The target was a transposase from Klebsiella.

Target sequence: MKHNDFKRLVMQEMANGAVRFKVVCIDKEISLCWTNAQGFLCNSILYTVKRSRMSQCERRRLQMYRLWLKNEIP

Starting antibody Fv, numbered sequentially along each chain: VH: EVQLQQSGAELVRAGSSVKMSCKASGYSFRRYLMNWVKQRPGQGLEWIGYIFPAWGTTKYNEKFKGKTTLTVDKSSSTAYMQLRSLTSEDSAVYFCARTLNPTRSNAFAYWGQGTTLTVSS VL: DIQMTQTTSSLSASLGDRVTISCRASQDIKKYLNWYQQKPDGTVSLLIYYADKLHSGVPSRFSGSGSGTDYSLTISNLEQEDIATYFCQQTNQVQLTFGGGTKLEIK

Computed backbone of the complex, before any changes:
């Protein structure tokens, strides 16, 4: 998922009443998770880690998603 | 191909407990909510609750709190439902059902074949 | 809790007919309404989600409509395989509820 698509998804879900946005790792899939206005736990894949350990590039990408959420979502 | 294979029929005595299973295949088990649904003979459908397999997080219908425990075994891609203190009111067919997608998860797109529970006195 | 009412519990129709099954919510559910089919063998499948969206693989003779509190499932050109019980479900709020079902029989 490109960074602009990630931002658009968060903003759209937030406008619809979603809460508790969080970037987590599910297996090798770095994912955005949230609770929608209806009370369902939802998730979307941001990217997949290629190896058993994250590369430096992959770690920076994760930090970028988490930092943007921290700055834009109280 | 998404498949949900449920365990076989159960005949149990009142007062006991039962644990039934739902084995998932053909998709990322951890990413989709697994729902459970009760159907008594000649009656409609009741939502029991869901579990998010990645975290084990559950949400229950208030009516089923204290009666039902939902768990998963992530290594075998299997969801479990335990019913305790069984009465004749618990005699029903029980379904597991997966949501349509993890982003807009509100429809139950895939259903298991159902497990029939009969509770005798 | 949101109550879902299917007033007609049983309905009989002929092959080729057009039938409409109704579902009413006790409050606005904002089109968060699904339709399911349960065949006589107990098999349950999704037909319609978000009031009017046809699930993949479902025949186009099935359609959904409605908004607010009033929703409908329409089956055009009834076929023998449409013998089933039809349930609506609201997903506007967790504490999910189903309608009581409408059993469709073909003469």
């Amino acid at each position: 998922m490109k960074h602009n698509d990630f931002k658009r998804l968060v903003m759209q879900e937030m406008a619809n009443g979603a809460v508790r946005f969080k970037v987590v790792c599910i297996d090798k899939e770095i994912s955005l998770c949230w609770t929608n206005a209806q009370g369902f736990l939802c998730n979307s894949i941001l990217y997949t880690v290629k190896r058993s350990r994250m590369s430096q590039c992959e770690r920076r990408r994760l930090q970028m998603y988490r930092l943007w959420l921290k700055n834009e979502i109280p | 191909e998404v498949q949900l294979q449920q365990s076989g029929a159960e005949l149990v005595r009142a007062g006991s407990s039962v644990k039934m299973s739902c084995k998932a295949s053909g998709y990322s088990f951890r990413r989709y909510l697994m729902n459970w649904v009760k159907q008594r003979p000649g009656q409609g459908l009741e939502w029991i609750g869901y579990i998010f397999p990645a975290w084990g997080t559950t949400k229950y219908n208030e009516k089923f709190k204290g009666k039902t425990t939902l768990t998963v075994d992530k290594s075998s891609s299997t969801a479990y439902m335990q019913l305790r203190s069984l009465t004749s009111e618990d005699s029903a067919v029980y379904f597991c059902a997966r949501t349509l997608n993890p982003t807009r998860s509100n429809a139950f797109a895939y259903w298991g074949q159902g497990t029939t529970l009969t509770v005798s006195s | 809790d949101i109550q879902m009412t299917q007033t007609t519990s049983s309905l009989s129709a002929s092959l080729g007919d057009r039938v409409t099954i109704s579902c009413r919510a006790s409050q606005d559910i904002k089109k968060y309404l699904n339709w399911y089919q349960q065949k006589p063998d107990g098999t349950v499948s999704l037909l319609i989600y978000y009031a009017d969206k046809l699930h993949s693989g479902v025949p186009s003779r099935f359609s959904g409509s409605g908004s607010g509190t009033d929703y409908s499932l329409t089956i055009s050109n009834l076929e023998q395989e449409d013998i089933a019980t039809y349930f609506c479900q609201q997903t506007n709020q967790v504490q999910l509820t189903f309608g009581g079902g409408t059993k469709l029989e073909i003469k």

Every structure and every effect on binding described here came from computational prediction, and none was measured.

## Step 1: VH Ser28 and Leu33

For the binder carrying VH Ser28 to Pro and VH Leu33 to Phe, predicted association with the target was strongly disfavored relative to the incumbent, here the starting design. In CDR-H1, Ser28 had only grazed target Glu29, while Leu33 had packed against target Phe40. The variant could not be placed reliably on the target. Proline restricts the backbone and phenylalanine needs more room, so either could have been responsible.

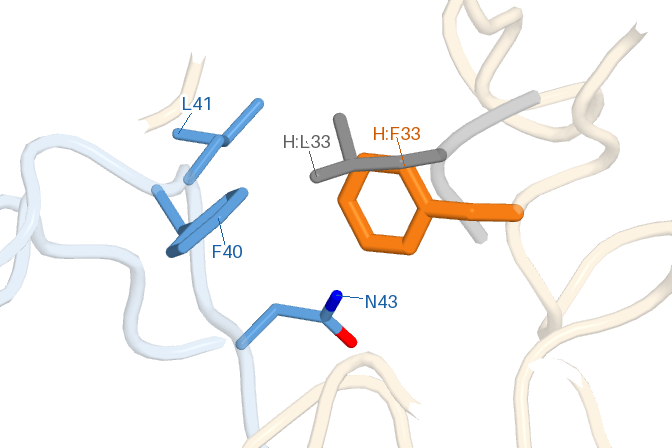
VH Leu33 to Phe near target Phe40, Leu41 and Asn43, with the old side chain gray, the new one orange and target residues blue. These views use one predicted model apiece and draw its polar contacts as dashes; only those that persist from model to model count as bonds in the text.

## Step 2: VH Arg31

Carrying VH Arg31 to Thr, the binder was predicted to be impaired in binding. This CDR-H1 arginine had formed a salt bridge with target Glu29, hydrogen-bonded to target Asn43 through both side chain and backbone, and packed against Asn43 and Ile45. Short, neutral threonine kept only the backbone bond, suggesting that reach and charge mattered.

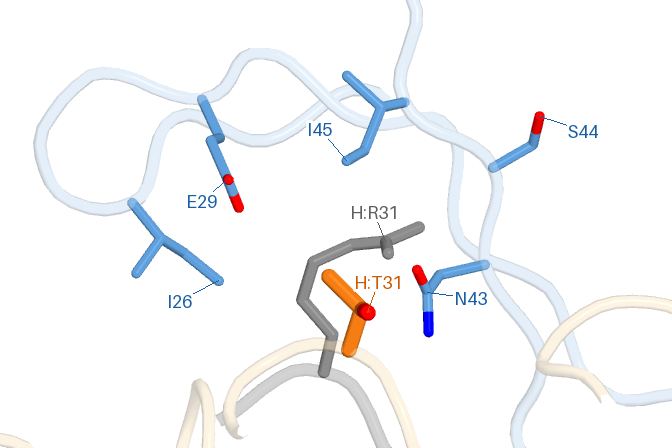
VH Arg31 to Thr beside target Glu29, Asn43 and Ile45.

## Step 3: VH Arg31

For the VH Arg31 to Ile variant, computed affinity fell relative to the incumbent. Isoleucine retained the backbone bond to target Asn43 and the packing on Ile45, but could not replace arginine's polar side-chain contacts. Contacts with target Gly39, Phe40 and Leu41 were also lost elsewhere.

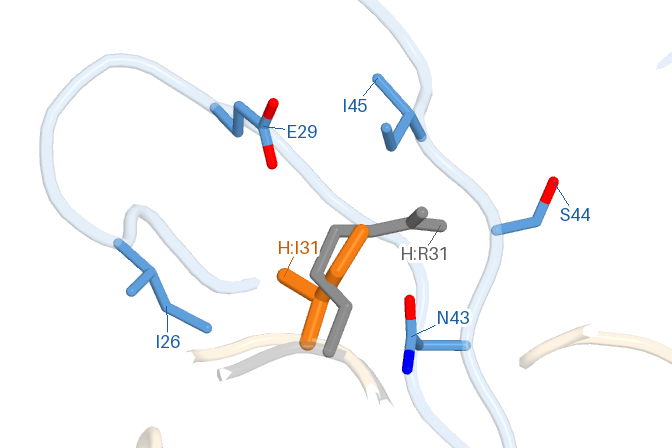
VH Arg31 to Ile beside target Glu29, Asn43 and Ile45.

## Step 4: VH Arg31

With VH Arg31 to Tyr in place, the modelled target was engaged worse than by the incumbent. Tyrosine packed against target Ile26, Glu29, Asn43 and Ile45 and hydrogen-bonded to Glu29, while neighboring VH Arg30 lost its packing. A neutral hydrogen bond was apparently a poor substitute for the salt bridge.

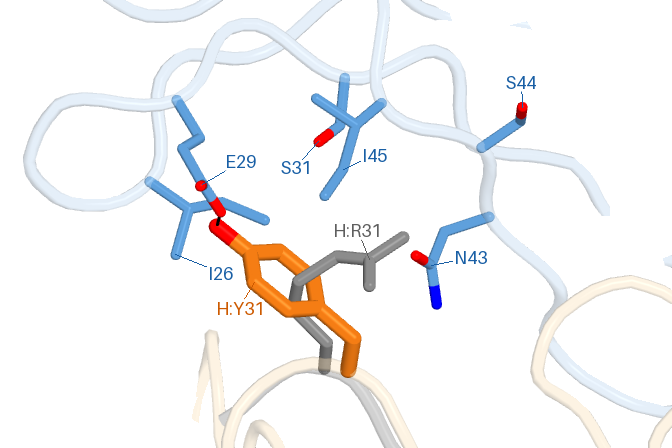
VH Arg31 to Tyr among target Ile26, Glu29, Asn43 and Ile45.

## Step 5: VH Arg31

The VH Arg31 to Leu variant, built from the incumbent, was predicted to be the weaker binder. Leucine lay against target Ile26, Glu29 and Ile45 and kept the backbone bond to Asn43. It offered the carboxylate no partner, however, and nonpolar contact seemed unable to compensate.

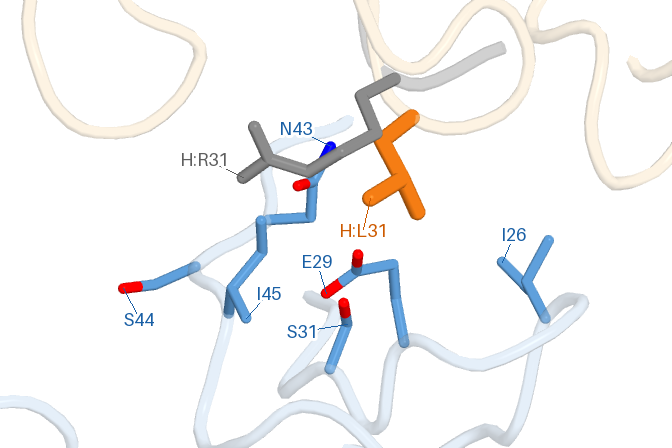
VH Arg31 to Leu among target Ile26, Glu29, Asn43 and Ile45.

## Step 6: VH Tyr50 and Ala54, VL Leu96

With VH Tyr50 to Phe, VH Ala54 to Asp and VL Leu96 to Phe, predicted association was heavily disfavored. Tyr50 had hydrogen-bonded to the backbone of target Gly39 and, like Leu96, packed on Phe40; Ala54 had rested on target Ile26. No dependable complex emerged. Removing a hydroxyl, placing a charge beside a hydrophobic residue and adding bulk were all plausible causes.

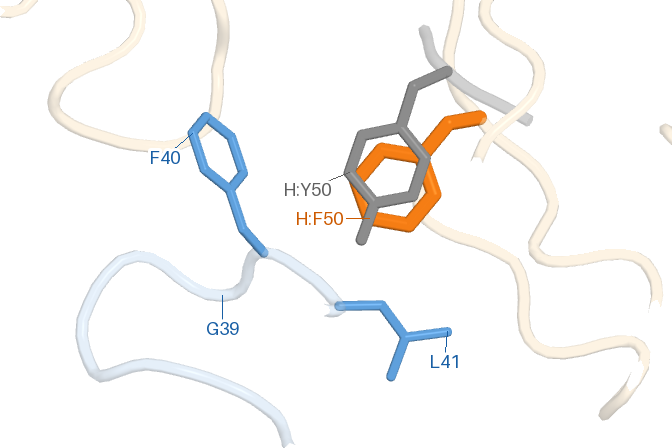
VH Tyr50 to Phe beside target Gly39, Phe40 and Leu41.

## Step 7: VH Phe52, Thr57 and Ser105

Carrying VH Phe52 to Gln, Thr57 to Ser and Ser105 to Leu, the binder was impaired in modelled binding. In CDR-H2, glutamine still packed on target Leu41 as phenylalanine had, but Ser57 largely gave up threonine's contact with it. VH position 105 made no consistent contact in either form. A less hydrophobic cover for Leu41 may have been the cost.

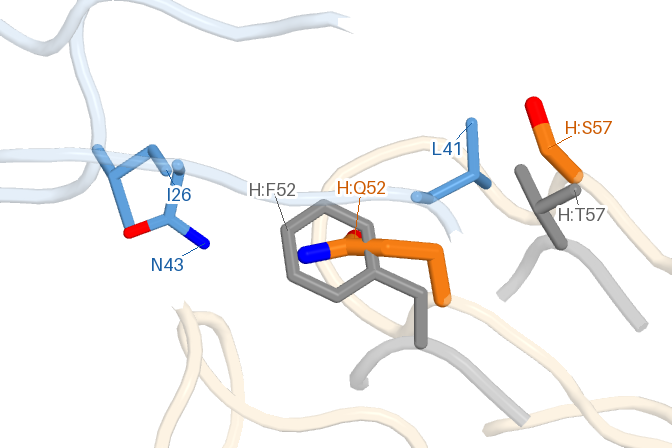
VH Phe52 to Gln and Thr57 to Ser near target Ile26, Leu41 and Asn43.

## Step 8: VH Phe52, VL Tyr32 and Val94

For the variant with VH Phe52 to His, VL Tyr32 to Asn and VL Val94 to Thr, predicted affinity fell. Histidine kept the packing on target Leu41 and added a hydrogen bond to Asn43. However, VL Asn32 scarcely reached target Gln38, where tyrosine had packed, and VL Thr94 lost valine's contact with Phe40. The lost packing perhaps outweighed the new bond.

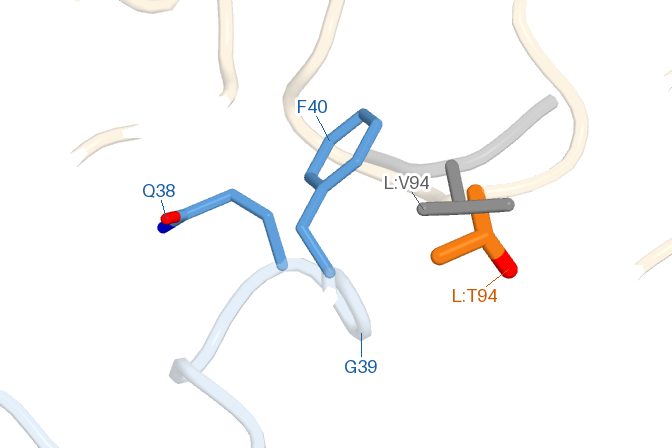
VL Val94 to Thr beside target Gln38, Gly39 and Phe40.

## Step 9: VH Trp55

With VH Trp55 to Leu in place, the target was predicted to be engaged better, and this variant became the incumbent. The CDR-H2 tryptophan had covered target Val24, Cys33 and Leu41, whereas leucine only brushed Val24. Meanwhile VH Phe52 gained packing on target Cys33 and Asn43, and VH Arg31 on Ile26. Removing the bulky ring may have let its neighbors settle closer.

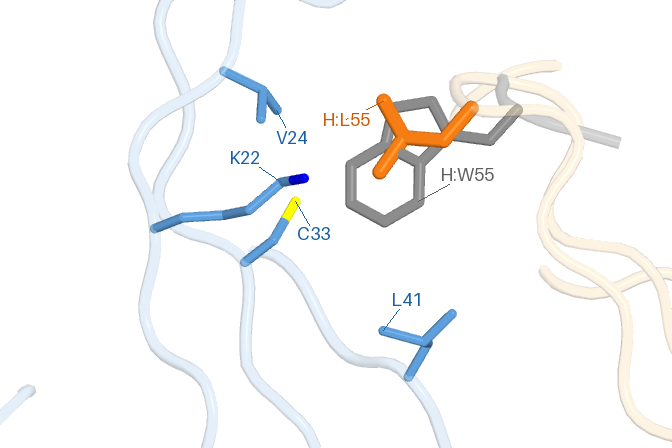
VH Trp55 to Leu near target Val24, Cys33 and Leu41.

## Step 10: VH Arg31

The VH Arg31 to Met variant was computed to be a much weaker binder than the new incumbent. Methionine kept the packing on target Ile26 and the backbone bond to Asn43, but lost the Glu29 salt bridge, the side-chain bonds to Ser31 and Asn43, and the Ile45 contact. Length without arginine's charged, hydrogen-bonding tip appeared insufficient.

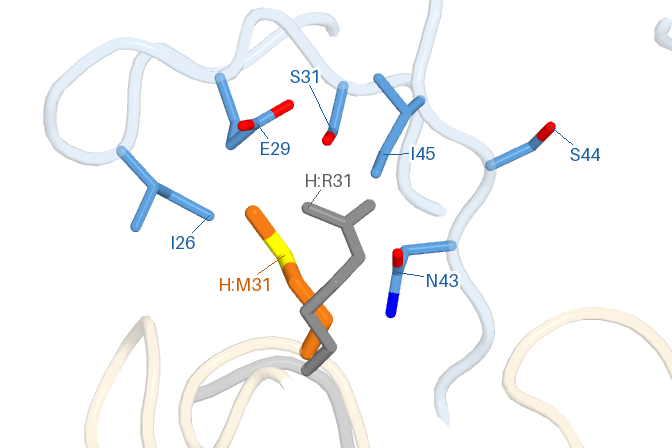
VH Arg31 to Met among target Ile26, Glu29, Ser31 and Asn43.

## Step 11: VL Thr91 and Val94

For the binder carrying VL Thr91 to Tyr and Val94 to Ile, predicted association was on par with the incumbent, which was retained. Both CDR-L3 positions kept their roles: 91 packed on target Phe40, while 94 packed on Gly39 and shared a backbone hydrogen bond with Gln38. The extra bulk seemed to be tolerated without benefit.

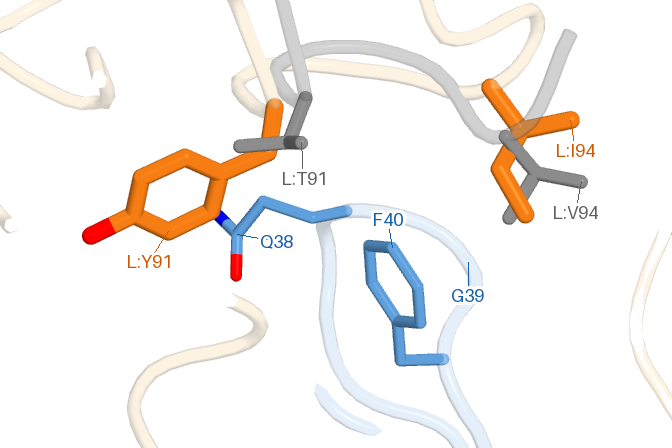
VL Thr91 to Tyr and Val94 to Ile beside target Gln38, Gly39 and Phe40.

## Step 12: VH Ala109, VL Val94

Carrying VH Ala109 to Gly and VL Val94 to Leu, the binder was improved in predicted binding and became the incumbent. VH position 109 had no stable target contact before or after. VL Leu94 still packed on target Gly39 but lacked the backbone bond to Gln38. VH Leu33 and Tyr50 gained packing on target Leu41, and Tyr50 also bonded to its backbone. This suggested a subtle reseating, attributable to neither mutation alone.

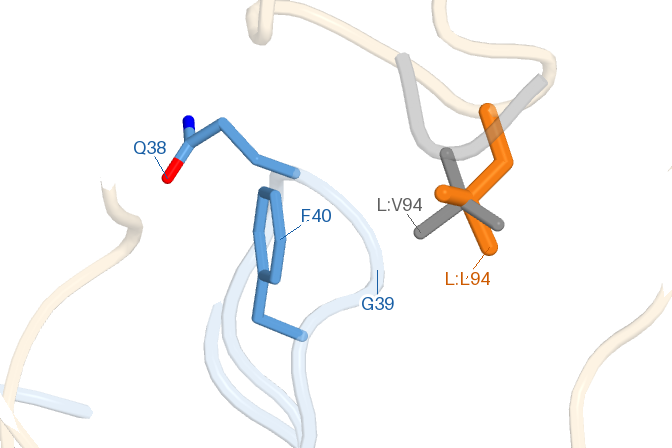
VL Val94 to Leu beside target Gln38, Gly39 and Phe40.

## Step 13: VH Tyr50 and Thr99, VL Thr91

For the variant with VH Tyr50 to Met, VH Thr99 to Tyr and VL Thr91 to Ser, computed affinity fell sharply. Methionine lost tyrosine's hydrogen bonds to the backbone of target Gly39 and Leu41, along with its packing. All three new side chains merely skimmed target Phe40, which VL Thr91 had packed against and VH Thr99 had not steadily contacted. As in step 6, loss of the tyrosine hydroxyl was a plausible but unisolated cause.

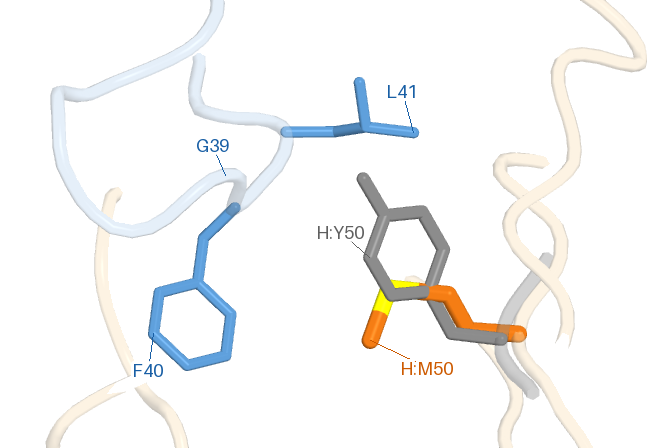
VH Tyr50 to Met beside target Gly39, Phe40 and Leu41.

## Step 14: VH Arg30 and Asn101, VL Leu96

With VH Arg30 to Leu, VH Asn101 to Ser and VL Leu96 to Ala in place, the modelled target was engaged better, giving a new incumbent. VH Leu30 kept the packing on target Ile26 but gave up the Asp27 salt bridge. VL Ala96 no longer packed on Phe40, and VH position 101 still made no lasting contact.

The gains lay in CDR-H3: VH Pro102 packed on target Asn43, VH Ser105 bonded to the Leu41 backbone, and VH Asn106 bonded to Asn36. The smaller side chains may have allowed that loop to fit more closely.

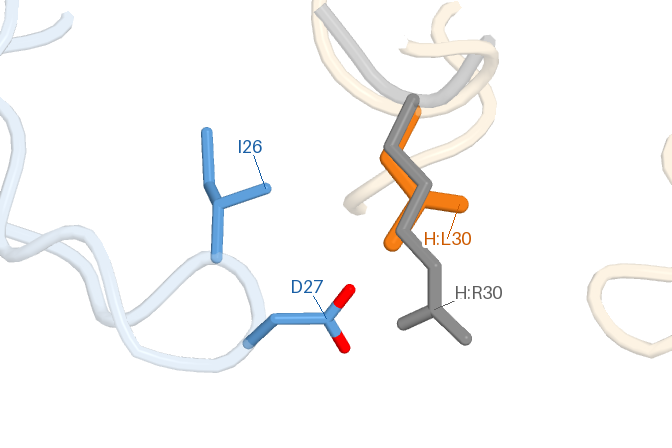
VH Arg30 to Leu beside target Ile26 and Asp27.

## Step 15: VH Leu30 and Thr57, VL Tyr32

The variant with VH Leu30 to Arg, VH Thr57 to Ser and VL Tyr32 to Asn was predicted to be the weaker binder. Arginine restored the salt bridge with target Asp27, and VL Asn32 still packed on Gln38. However, VH Ser57 again made only faint contact with target Leu41, and VH Asn106 lost its bond to Asn36. The regained ion pair apparently could not offset the other changes.

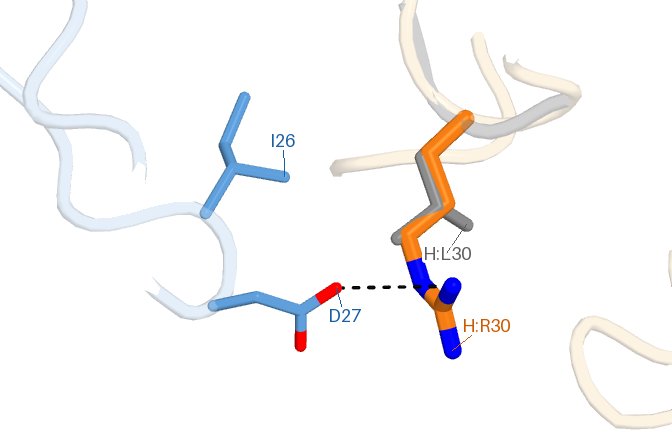
VH Leu30 to Arg beside target Ile26 and Asp27.

## Step 16: VL Thr91

For the binder carrying VL Thr91 to Asn, predicted association was disfavored relative to the incumbent. Threonine had packed on target Phe40, whereas asparagine only grazed it and Gln38. VH Ser105 also lost its bond to the target Leu41 backbone. VL position 91 seemed to need some nonpolar surface, which threonine and tyrosine both offered.

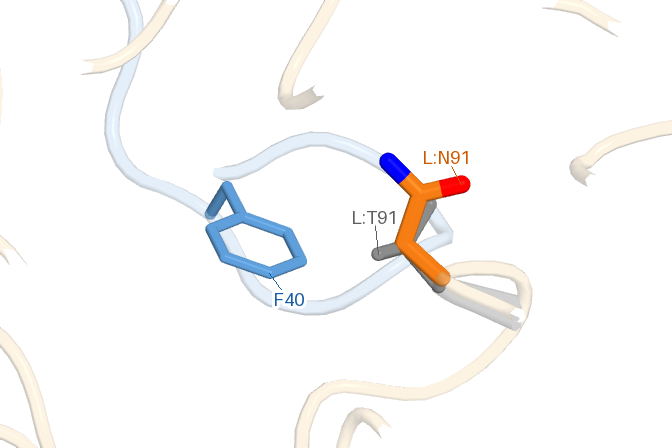
VL Thr91 to Asn beside target Phe40.

## Step 17: VH Ser105, VL Thr91

Carrying VH Ser105 to Ala and VL Thr91 to Glu, the binder was impaired in computed binding. Alanine lost serine's bond to the target Leu41 backbone and most of its packing on Phe40. Glutamate left Phe40 and barely reached Gln38. Both the missing hydroxyl and a charge near the aromatic ring could have contributed.

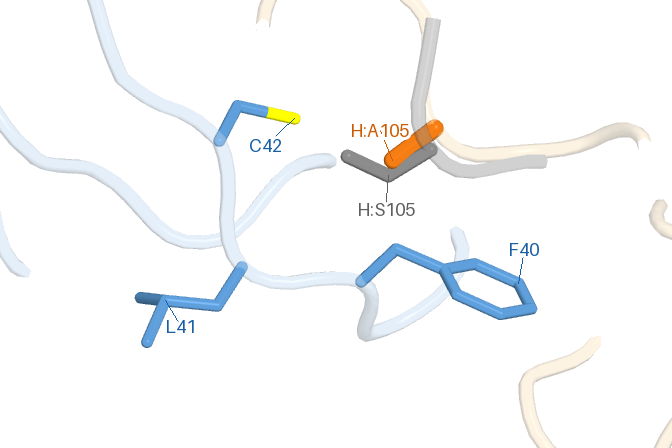
VH Ser105 to Ala beside target Phe40, Leu41 and Cys42.

## The resulting design

The best design was the incumbent from step 14, predicted to bind far better than the start, with a confidently modelled interface. It carried VH Arg30 to Leu, Trp55 to Leu, Asn101 to Ser and Ala109 to Gly, together with VL Val94 to Leu and Leu96 to Ala.

Final sequence: VH: EVQLQQSGAELVRAGSSVKMSCKASGYSFLRYLMNWVKQRPGQGLEWIGYIFPALGTTKYNEKFKGKTTLTVDKSSSTAYMQLRSLTSEDSAVYFCARTLSPTRSNAFGYWGQGTTLTVSS VL: DIQMTQTTSSLSASLGDRVTISCRASQDIKKYLNWYQQKPDGTVSLLIYYADKLHSGVPSRFSGSGSGTDYSLTISNLEQEDIATYFCQQTNQLQATFGGGTKLEIK

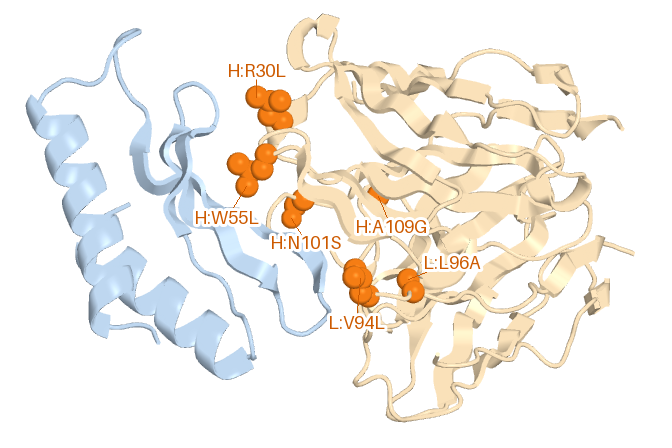
The final complex, with the target pale blue, the binder pale orange and the side chains that differ from the start as orange spheres.

The predictions favored arginine at VH 31, pairing with target Glu29 and hydrogen-bonding to Asn43; every replacement tried there fared worse. They also favored nonpolar cover for target Phe40 and Leu41, supplied by VH Leu33, Tyr50, Phe52 and Thr57 and by VL Thr91 and Leu94. Hydroxyls at VH Tyr50 and Ser105 suited the target's exposed backbone at Gly39 and Leu41, although neither was tested alone. Near target Val24, leucine at VH 55 was preferred to tryptophan, while the salt bridge to target Asp27 appeared dispensable.

The predictions argued against removing the charge at VH 31, putting asparagine at VL 91, and combining mutations that stripped the Tyr50 hydroxyl or thinned the packing around target Phe40 and Leu41.